Client: What surface does this minibinder cover on its target, the tail terminator from an unclassified Caudoviricetes phage?
Target: MANVGELLDWWTVPGARWGVRNVDFKVELKRDGAASPLLLEGYSEEDIRAFDGGDWQFVILRVVPVDRDLTDLVSAERFLRGVDWGDLPQGRIDREDVTDAQAKDLALDSVRALRNFGVSVETERDSAFSVQSMSAPF
Starting binder: SEEEQLRRQEEALDYIKAFAEKRRSELKAGGVFDPDAIDEAVERAYYVAEYVFGEGDNTDEEIQDMIAKVENSFALLDRLAARQ

Co-folded model of the target and the binder:
């Protein structure tokens, strides 16, 4: 069955990678068949030709906390559609790129949702030290 | 049939929405959590269910799994509220 939400891959990211000390996350990569570079701004003709040739695609990211007590907490799930994935003309976008860009942002927003419901989550972002100033968002 | 499968998905989505609206009222009445956070949790349940049911065909097992996921999510919120 081919659908927009087809699971393509998944991996776990230790929260520590993103400055989250006591929660880990699962990142799922799903097909985004509804997105097209022809319907969006910011894609060159080279990008579109590469897309039509199958070199890259859009994906949906789903990020969820994976701690056992949080397994089914839908309010902490985050999705982002229209994420570039694969061999774009300007460079390949892969797991590492997504993990330290869009997936990180989704996970930190998930932490906000967890805190709204009284889940204790420690982050290094609460520190005055400049670890985050030495990192660039993607 | 395809028509029967679509009907089952529509019925499940209707159930999930009604369930989430009841949970919204109950959680707000409990007074433990910020009402805006409760609203967001309900909207997330709608979004996830609409995403799953609106984006493709689902087996009866997948439909029941989505229903259980939503029910369990709100049950978890009850346990978190009790711990406050």
């Amino acid at each position: 069955m081919a659908n927009v939400g087809e699971l393509l891959d998944w991996w776990t990211v230790p929260g520590a990678r993103w400055g989250v000390r006591n929660v880990d996350f699962k990142v799922e990569l799903k097909r985004d068949g509804a997105a097209s570079p022809l319907l969006l701004e910011g894609y060159s003709e080279e990008d579109i030709r590469a897309f039509d040739g199958g070199d890259w695609q859009f994906v949906i990211l789903r990020v969820v906390p994976v701690d056992r007590d949080l397994t089914d907490l839908v309010s902490a799930e985050r999705f982002l559609r229209g994420v570039d994935w694969g061999d774009l003309p300007q460079g390949r976008i892969d797991r590492e790129d997504v993990t330290d860009a869009q997936a990180k942002d989704l996970a930190l927003d998930s932490v906000r949702a967890l805190r709204n419901f009284g889940v204790s989550v420690e982050t290094e972002r609460d520190s005055a030290f400049s670890v985050q100033s030495m990192s660039a968002p993607f | 049939s395809e028509e029967e499968q679509l009907r089952r998905q529509e019925e499940a989505l209707d159930y999930i929405k009604a369930f989430a609206e009841k949970r919204r009222s109950e959680l707000k009445a409990g007074g433990v959590f910020d009402p805006d956070a409760i609203d967001e949790a309900v909207e997330r349940a709608y979004y996830v269910a609409e995403y799953v049911f609106g984006e493709g065909d689902n087996t009866d097992e997948e439909i029941q799994d989505m229903i259980a996921k939503v029910e369990n999510s709100f049950a978890l919120l009850d346990r978190l509220a009790a711990r406050q």

Consultant: The binder's second and third helices lie across a hydrophobic stretch formed by the target's Leu73, Val74, Phe79 and Phe117, bordered by charged residues such as Asp72, Glu77 and Arg78. Every structure and outcome here comes from computational prediction, not from experiment.

Client: Each trial mutates the best binder so far, the parent. What do Tyr51Lys and Lys69Met do together?

Consultant: They are predicted to weaken binding greatly. In the parent, Tyr51 rests on the target's Ile60 and Phe79, and Lys69 forms a salt bridge with its Glu77. The variant has no reliable pose, and either loss could be responsible.

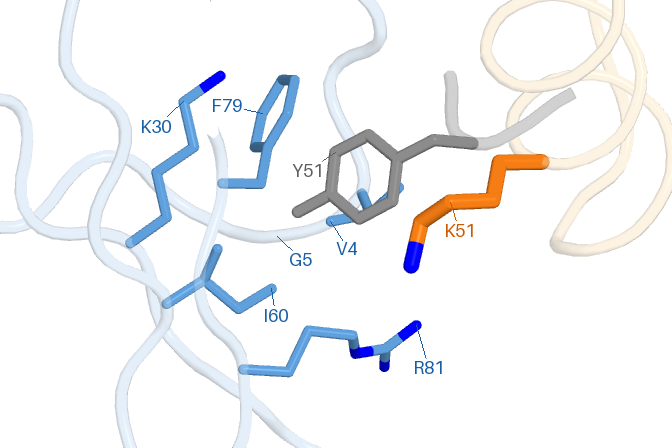
Tyr51Lys, with the old side chain gray, the new one orange, and target residues including Ile60 and Phe79 blue. Only one of the repeated predictions is pictured each time, with dashes for its possible hydrogen bonds; a bond that most other predictions lack is treated as absent in the text.

Client: And Arg44Met, in the second helix?

Consultant: This is predicted to strengthen binding, and it becomes the parent. Arg44 sits near the target's Arg78, positive against positive. Methionine keeps the packing on target Val74 and Ser75 and reaches Phe79, so relieving repulsion while keeping a greasy chain probably helps.

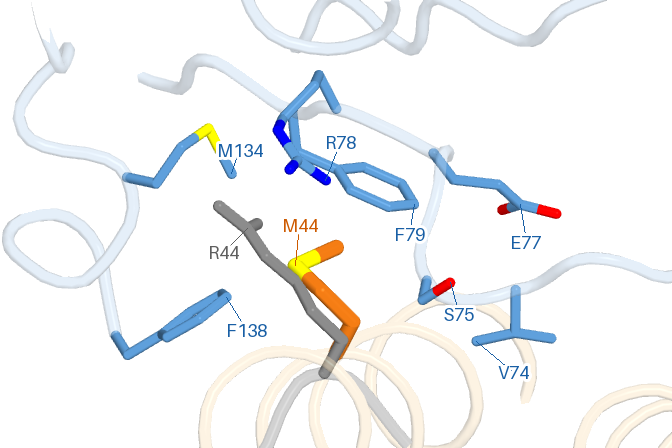
Arg44Met beside target Val74, Ser75, Arg78 and Phe79.

Client: What about Glu40Asp with Met44Gln?

Consultant: Predicted binding weakens sharply, and no dependable pose emerges. Glu40 pairs with the target's Arg78 and Arg112, which a shorter acid may struggle to reach, while glutamine puts a polar group where methionine packs. The trial cannot separate these effects.

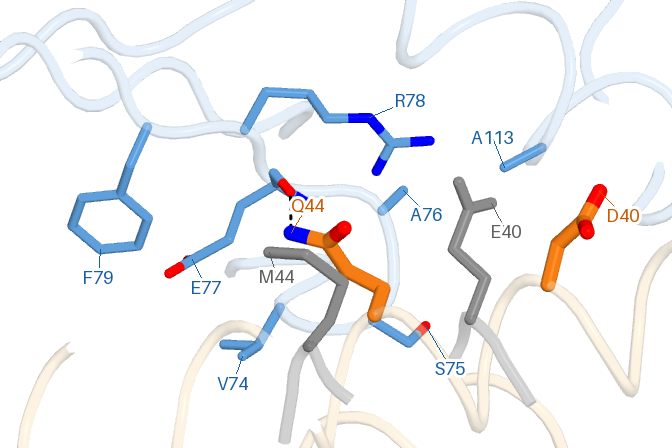
Glu40Asp and Met44Gln near target Ser75, Arg78 and Phe79.

Client: How does Tyr51Trp fare?

Consultant: It is predicted to weaken binding substantially. Tyrosine touches the target's Lys30, Ile60, Arg62 and Phe79, whereas tryptophan keeps only Ile60 of these and meets Arg81. The larger ring seems to seat poorly in this parent.

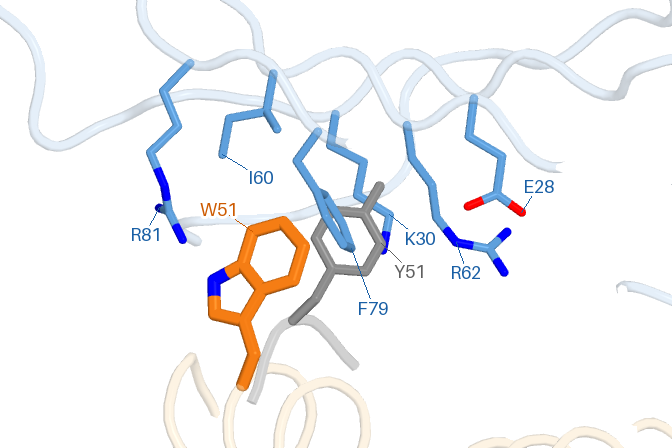
Tyr51Trp among target Lys30, Ile60, Arg62, Phe79 and Arg81.

Client: And Lys69Ile, in the third helix?

Consultant: The prediction is much weaker binding. Isoleucine gives up the salt bridge to target Glu77 and only grazes Asp72 and Val74, while the binder's Tyr51 loses Lys30 and Phe79. The lysine's pairing apparently outweighs its closeness to the target's positive Arg62.

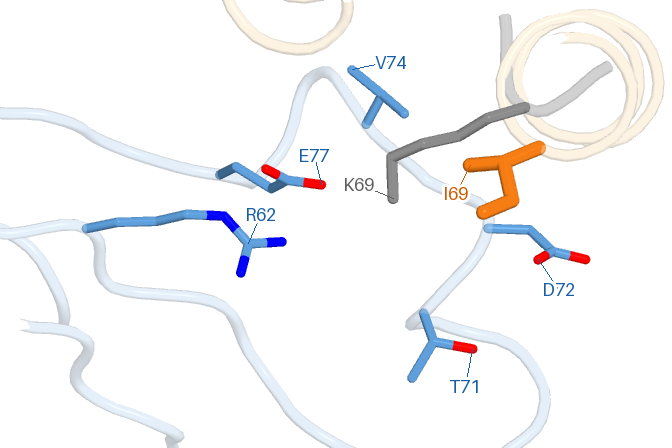
Lys69Ile near target Arg62, Asp72, Val74 and Glu77.

Client: What happens with Ala37Asp and Asn72Arg?

Consultant: The pair is predicted to strengthen binding, and both are carried forward. Asp37 keeps alanine's packing on target Asn116 and Phe117 and adds a hydrogen bond to Asn116. The binder's Arg72 replaces a hydrogen bond to the target's Asp72 with a salt bridge. Tyr51 also gains hydrogen bonds to target Glu28 and Lys30, so the source of the gain is uncertain.

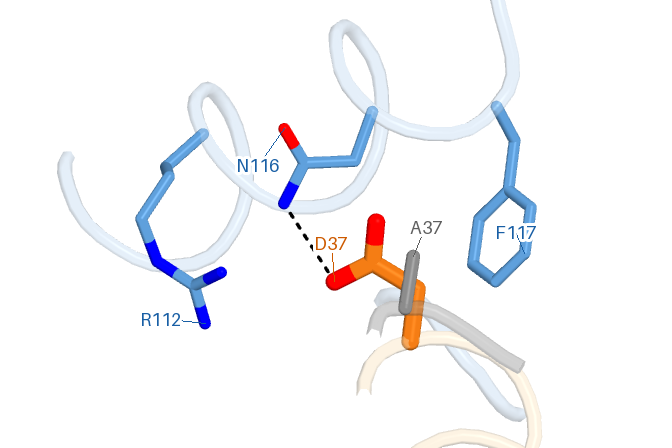
Ala37Asp beside target Arg112, Asn116 and Phe117.

Client: What about Val48Ser, Tyr51Trp, Glu55Pro and Leu76Ile together?

Consultant: They are predicted to strengthen binding, and all four enter the parent. Ser48 still touches target Val74 and now hydrogen bonds to Glu77. Trp51 keeps tyrosine's hydrogen bonds and its packing on the target's strands, adding Leu29. Pro55 trades a salt bridge with target Lys30 for contact with Gly5, and Ile76 stays on target Leu73 while shifting from Asp69 to Asp72.

Tryptophan alone fares badly in the earlier parent, so its surroundings seem to matter. The smaller residue at 48, a helical turn away, may give it room, but no single mutation can take the credit.

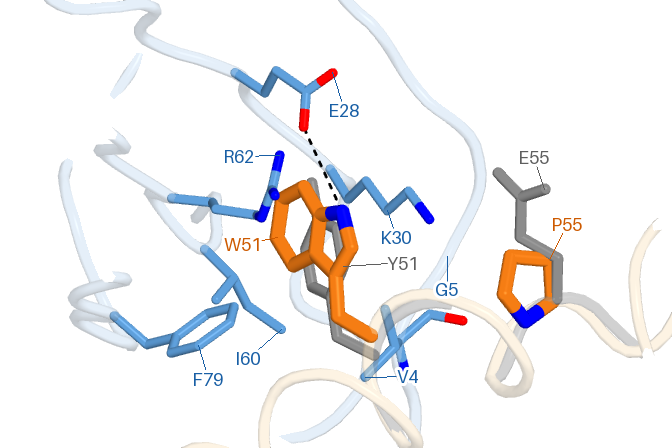
Tyr51Trp and Glu55Pro with target Gly5, Glu28, Lys30, Ile60 and Phe79.

Client: And Ala41Phe, Met44Asn, Ser48Ile and Trp51Asp?

Consultant: That set is predicted to weaken binding severely, leaving no credible pose. It adds bulk against target Phe117, shortens the chain lying on Ser75 and Arg78, removes the hydroxyl that bonds to Glu77, and strips the ring from the strands. Any of these could contribute.

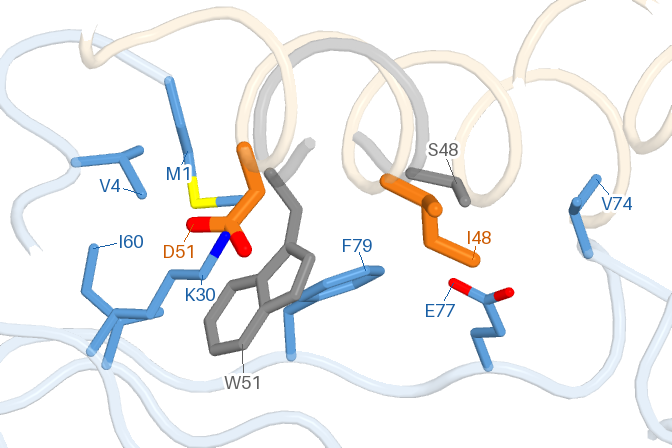
Trp51Asp and Ser48Ile, laid onto the parent's pose, near target Lys30, Ile60, Val74, Glu77 and Phe79.

Client: What do Tyr47His and Ile76Tyr do?

Consultant: Predicted binding is essentially unchanged, so the parent stays. Histidine meets target Phe79 as tyrosine does, and Tyr76 keeps Leu73 while letting go of Asp72. Both positions seem to accept another side chain that covers the same hydrophobic partner.

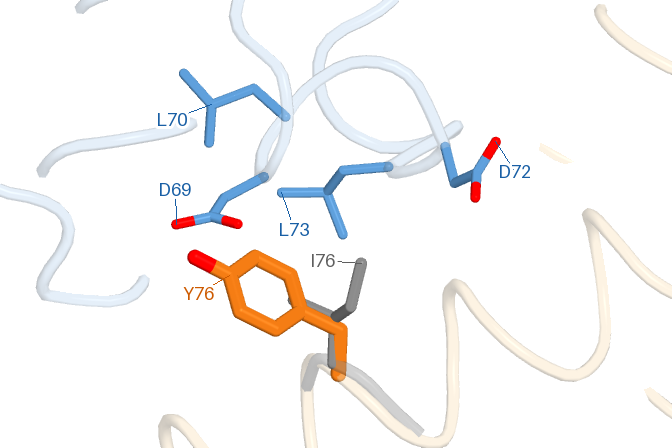
Ile76Tyr near target Asp69, Leu70, Asp72 and Leu73.

Client: How about Asp37Ile with Met44Tyr?

Consultant: They make little difference to predicted binding and are not kept. Ile37 loses the hydrogen bond to target Asn116 but still packs there and on Phe117. Tyr44 retains target Ser75 and Arg78 and adds Phe79. Either the hydrogen bond matters little or the new packing offsets its loss.

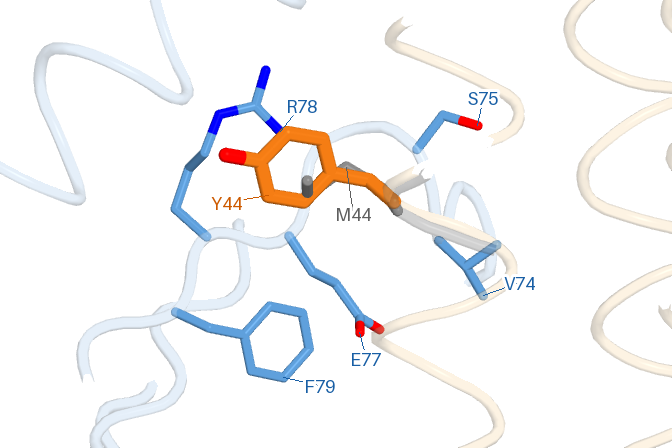
Met44Tyr beside target Ser75, Arg78 and Phe79.

Client: And Trp51Glu with Gln84His?

Consultant: A large weakening of binding is predicted. Glu51 touches target Phe79 and pairs with Arg81 but abandons the rest of tryptophan's site. The binder's terminal Gln84 only brushes target Phe117 and Gly118, and histidine makes no lasting contact, so the lost ring is the likelier cause.

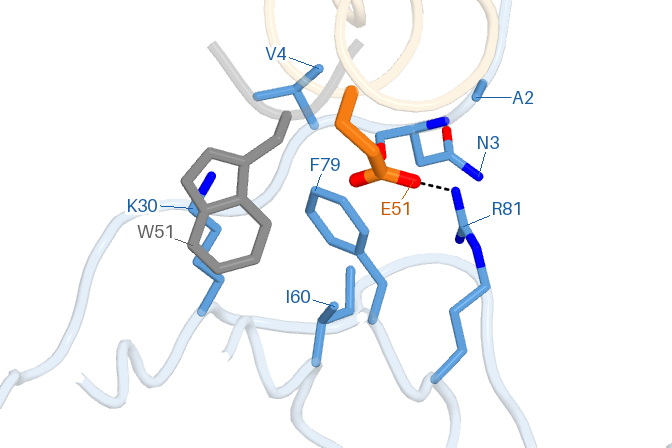
Trp51Glu near target Lys30, Ile60, Phe79 and Arg81.

Client: What about Ala41Phe with Met44Arg?

Consultant: These are predicted to weaken binding markedly. Arg44 hydrogen bonds to the target backbone at Ser75 and Glu77 but brings positive charge back beside Arg78. Phe41 adds target Ser75 to alanine's contact with Phe117, while Ser48 comes off target Val74. Repulsion, crowding or both may displace the helix.

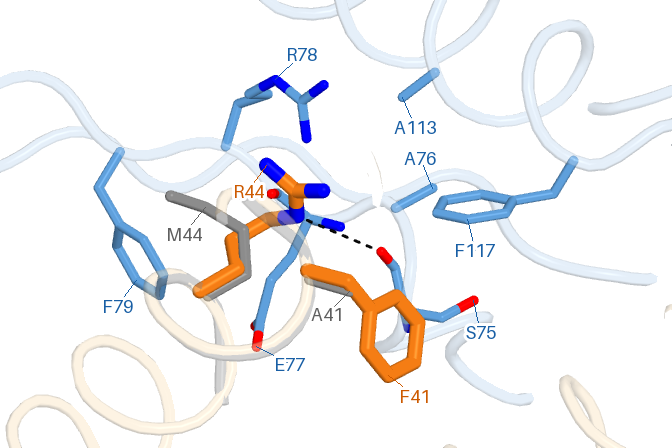
Ala41Phe and Met44Arg with target Ser75, Glu77, Arg78 and Phe117.

Client: Does Val52Glu change anything?

Consultant: Predicted binding stays about level, and the parent stands. Valine and glutamate both only skim the target's Lys30, so the new charge finds no steady partner.

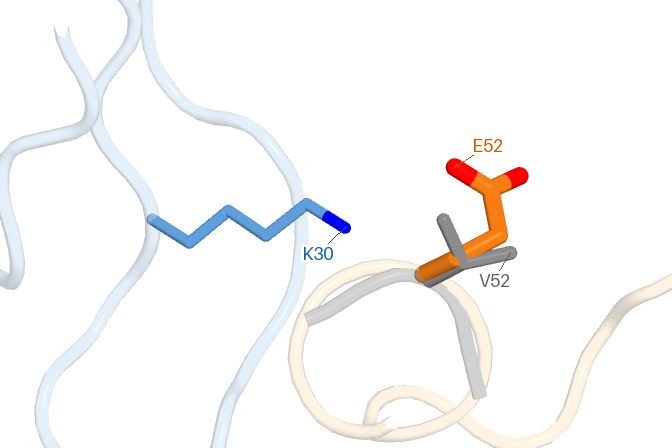
Val52Glu near target Lys30.

Client: And Arg79Tyr, in the binder's third helix?

Consultant: It has no appreciable effect on predicted binding and is not adopted. Neither side chain keeps hold of the target, which probably explains the indifference.

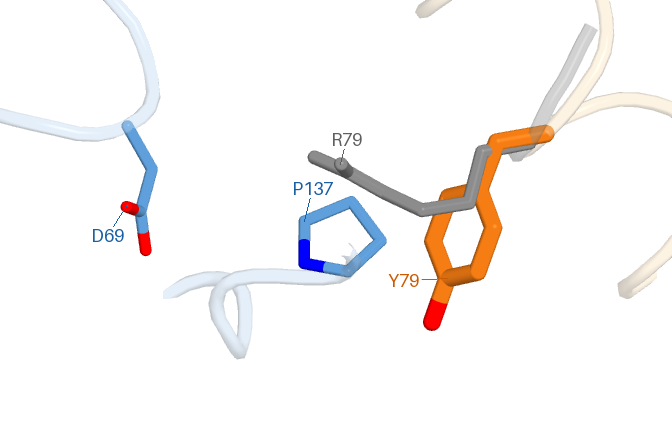
Arg79Tyr with target Asp69 and Pro137.

Client: What does Met44Tyr do alone?

Consultant: Binding is predicted to stay much the same, so methionine remains. Tyrosine keeps target Arg78 and exchanges Ser75 for Glu77 and Phe79, while Trp51 loses its hydrogen bond to target Glu28. Since this mutation is neutral alone, Asp37Ile probably costs little in the earlier pair.

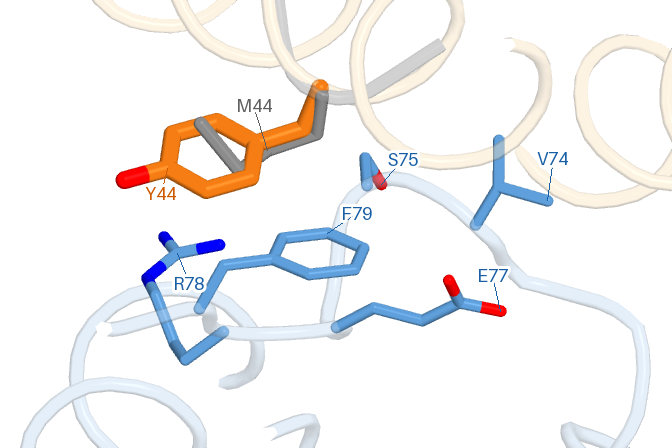
Met44Tyr among target Ser75, Glu77, Arg78 and Phe79.

Client: And Met44Leu with Leu80Phe?

Consultant: Together they are predicted to weaken binding considerably. Leu44 keeps target Ser75 but swaps Arg78 for Glu77, and Phe80 adds target Phe117 to leucine's contact with Val119. Meanwhile the binder's Ala41 leaves Phe117 and Ser48 leaves Val74. The branched chain or the larger ring may shift the whole binder, though neither is tested alone.

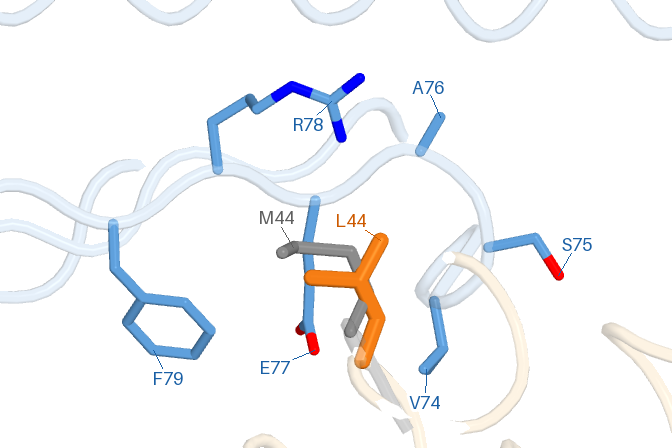
Met44Leu near target Ser75, Glu77 and Arg78.

Client: What about Trp51Asp by itself?

Consultant: It is predicted to weaken binding heavily. Aspartate forms salt bridges with the target's Lys30 and Arg81, but tryptophan's broad packing and hydrogen bonds vanish, and the binder's Tyr47 leaves target Phe79. Charge pairing apparently cannot replace a well-seated ring here.

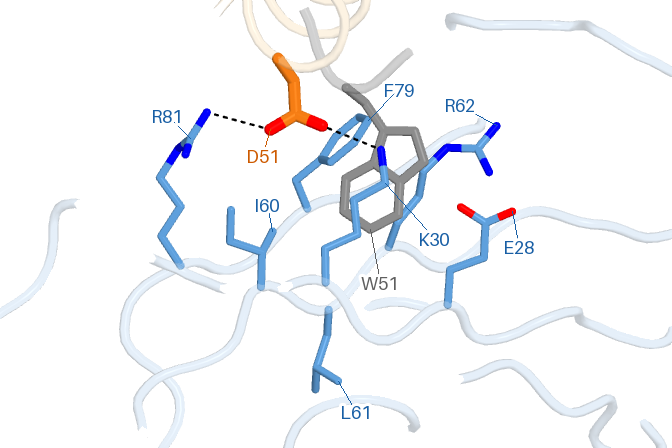
Trp51Asp among target Glu28, Lys30, Ile60, Phe79 and Arg81.

Client: And Glu40Ser?

Consultant: Predicted binding hardly moves, and the parent is retained. Serine loses the salt bridges to target Arg78 and Arg112, but also escapes the nearby negative Asp109, which may compensate. That casts suspicion on Met44Gln in the earlier pairing with Glu40Asp, although the parent differs.

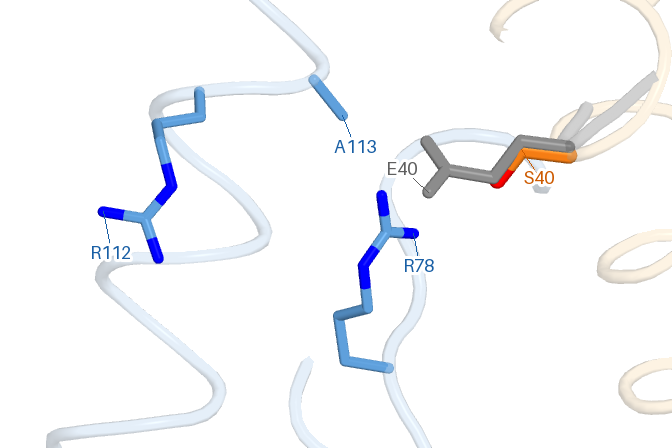
Glu40Ser near target Arg78, Arg112 and Ala113.

Client: Which design comes out best overall?

Consultant: The one carrying Ala37Asp, Arg44Met, Val48Ser, Tyr51Trp, Glu55Pro, Asn72Arg and Leu76Ile. It has a confidently modelled interface and is predicted to bind far more strongly than the starting design.
Final binder: SEEEQLRRQEEALDYIKAFAEKRRSELKAGGVFDPDDIDEAVEMAYYSAEWVFGPGDNTDEEIQDMIAKVERSFAILDRLAARQ

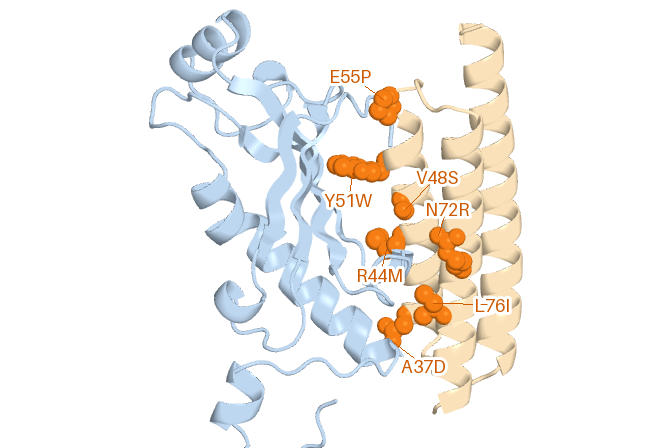
The whole final complex, with the target pale blue, the binder pale orange and side chains that differ from the start as orange spheres.

Client: So what does this target want from a binder?

Consultant: The predictions favor an aromatic ring at binder position 51, spread over the target's Lys30, Ile60, Arg62 and Phe79. Tyrosine serves, while tryptophan depends on its context, which here includes Ser48. They favor methionine or tyrosine at 44 beside target Arg78, and lysine at 69 to pair with target Glu77. Arg72 opposite the target's Asp72 also looks suitable, though it is never tested alone.

The binder's Phe33, Ala41, Leu77 and Leu80 cover target Phe117 and Val119, and Ser73 hydrogen bonds to the target backbone. Binder positions 37, 40, 47, 52, 76 and 79 tolerate the substitutions tried in the best design. The predictions argue against charged residues at 51, arginine at 44 and losing the lysine at 69. Bulky rings at 41 or 80 also deserve caution, although they appear only alongside other mutations.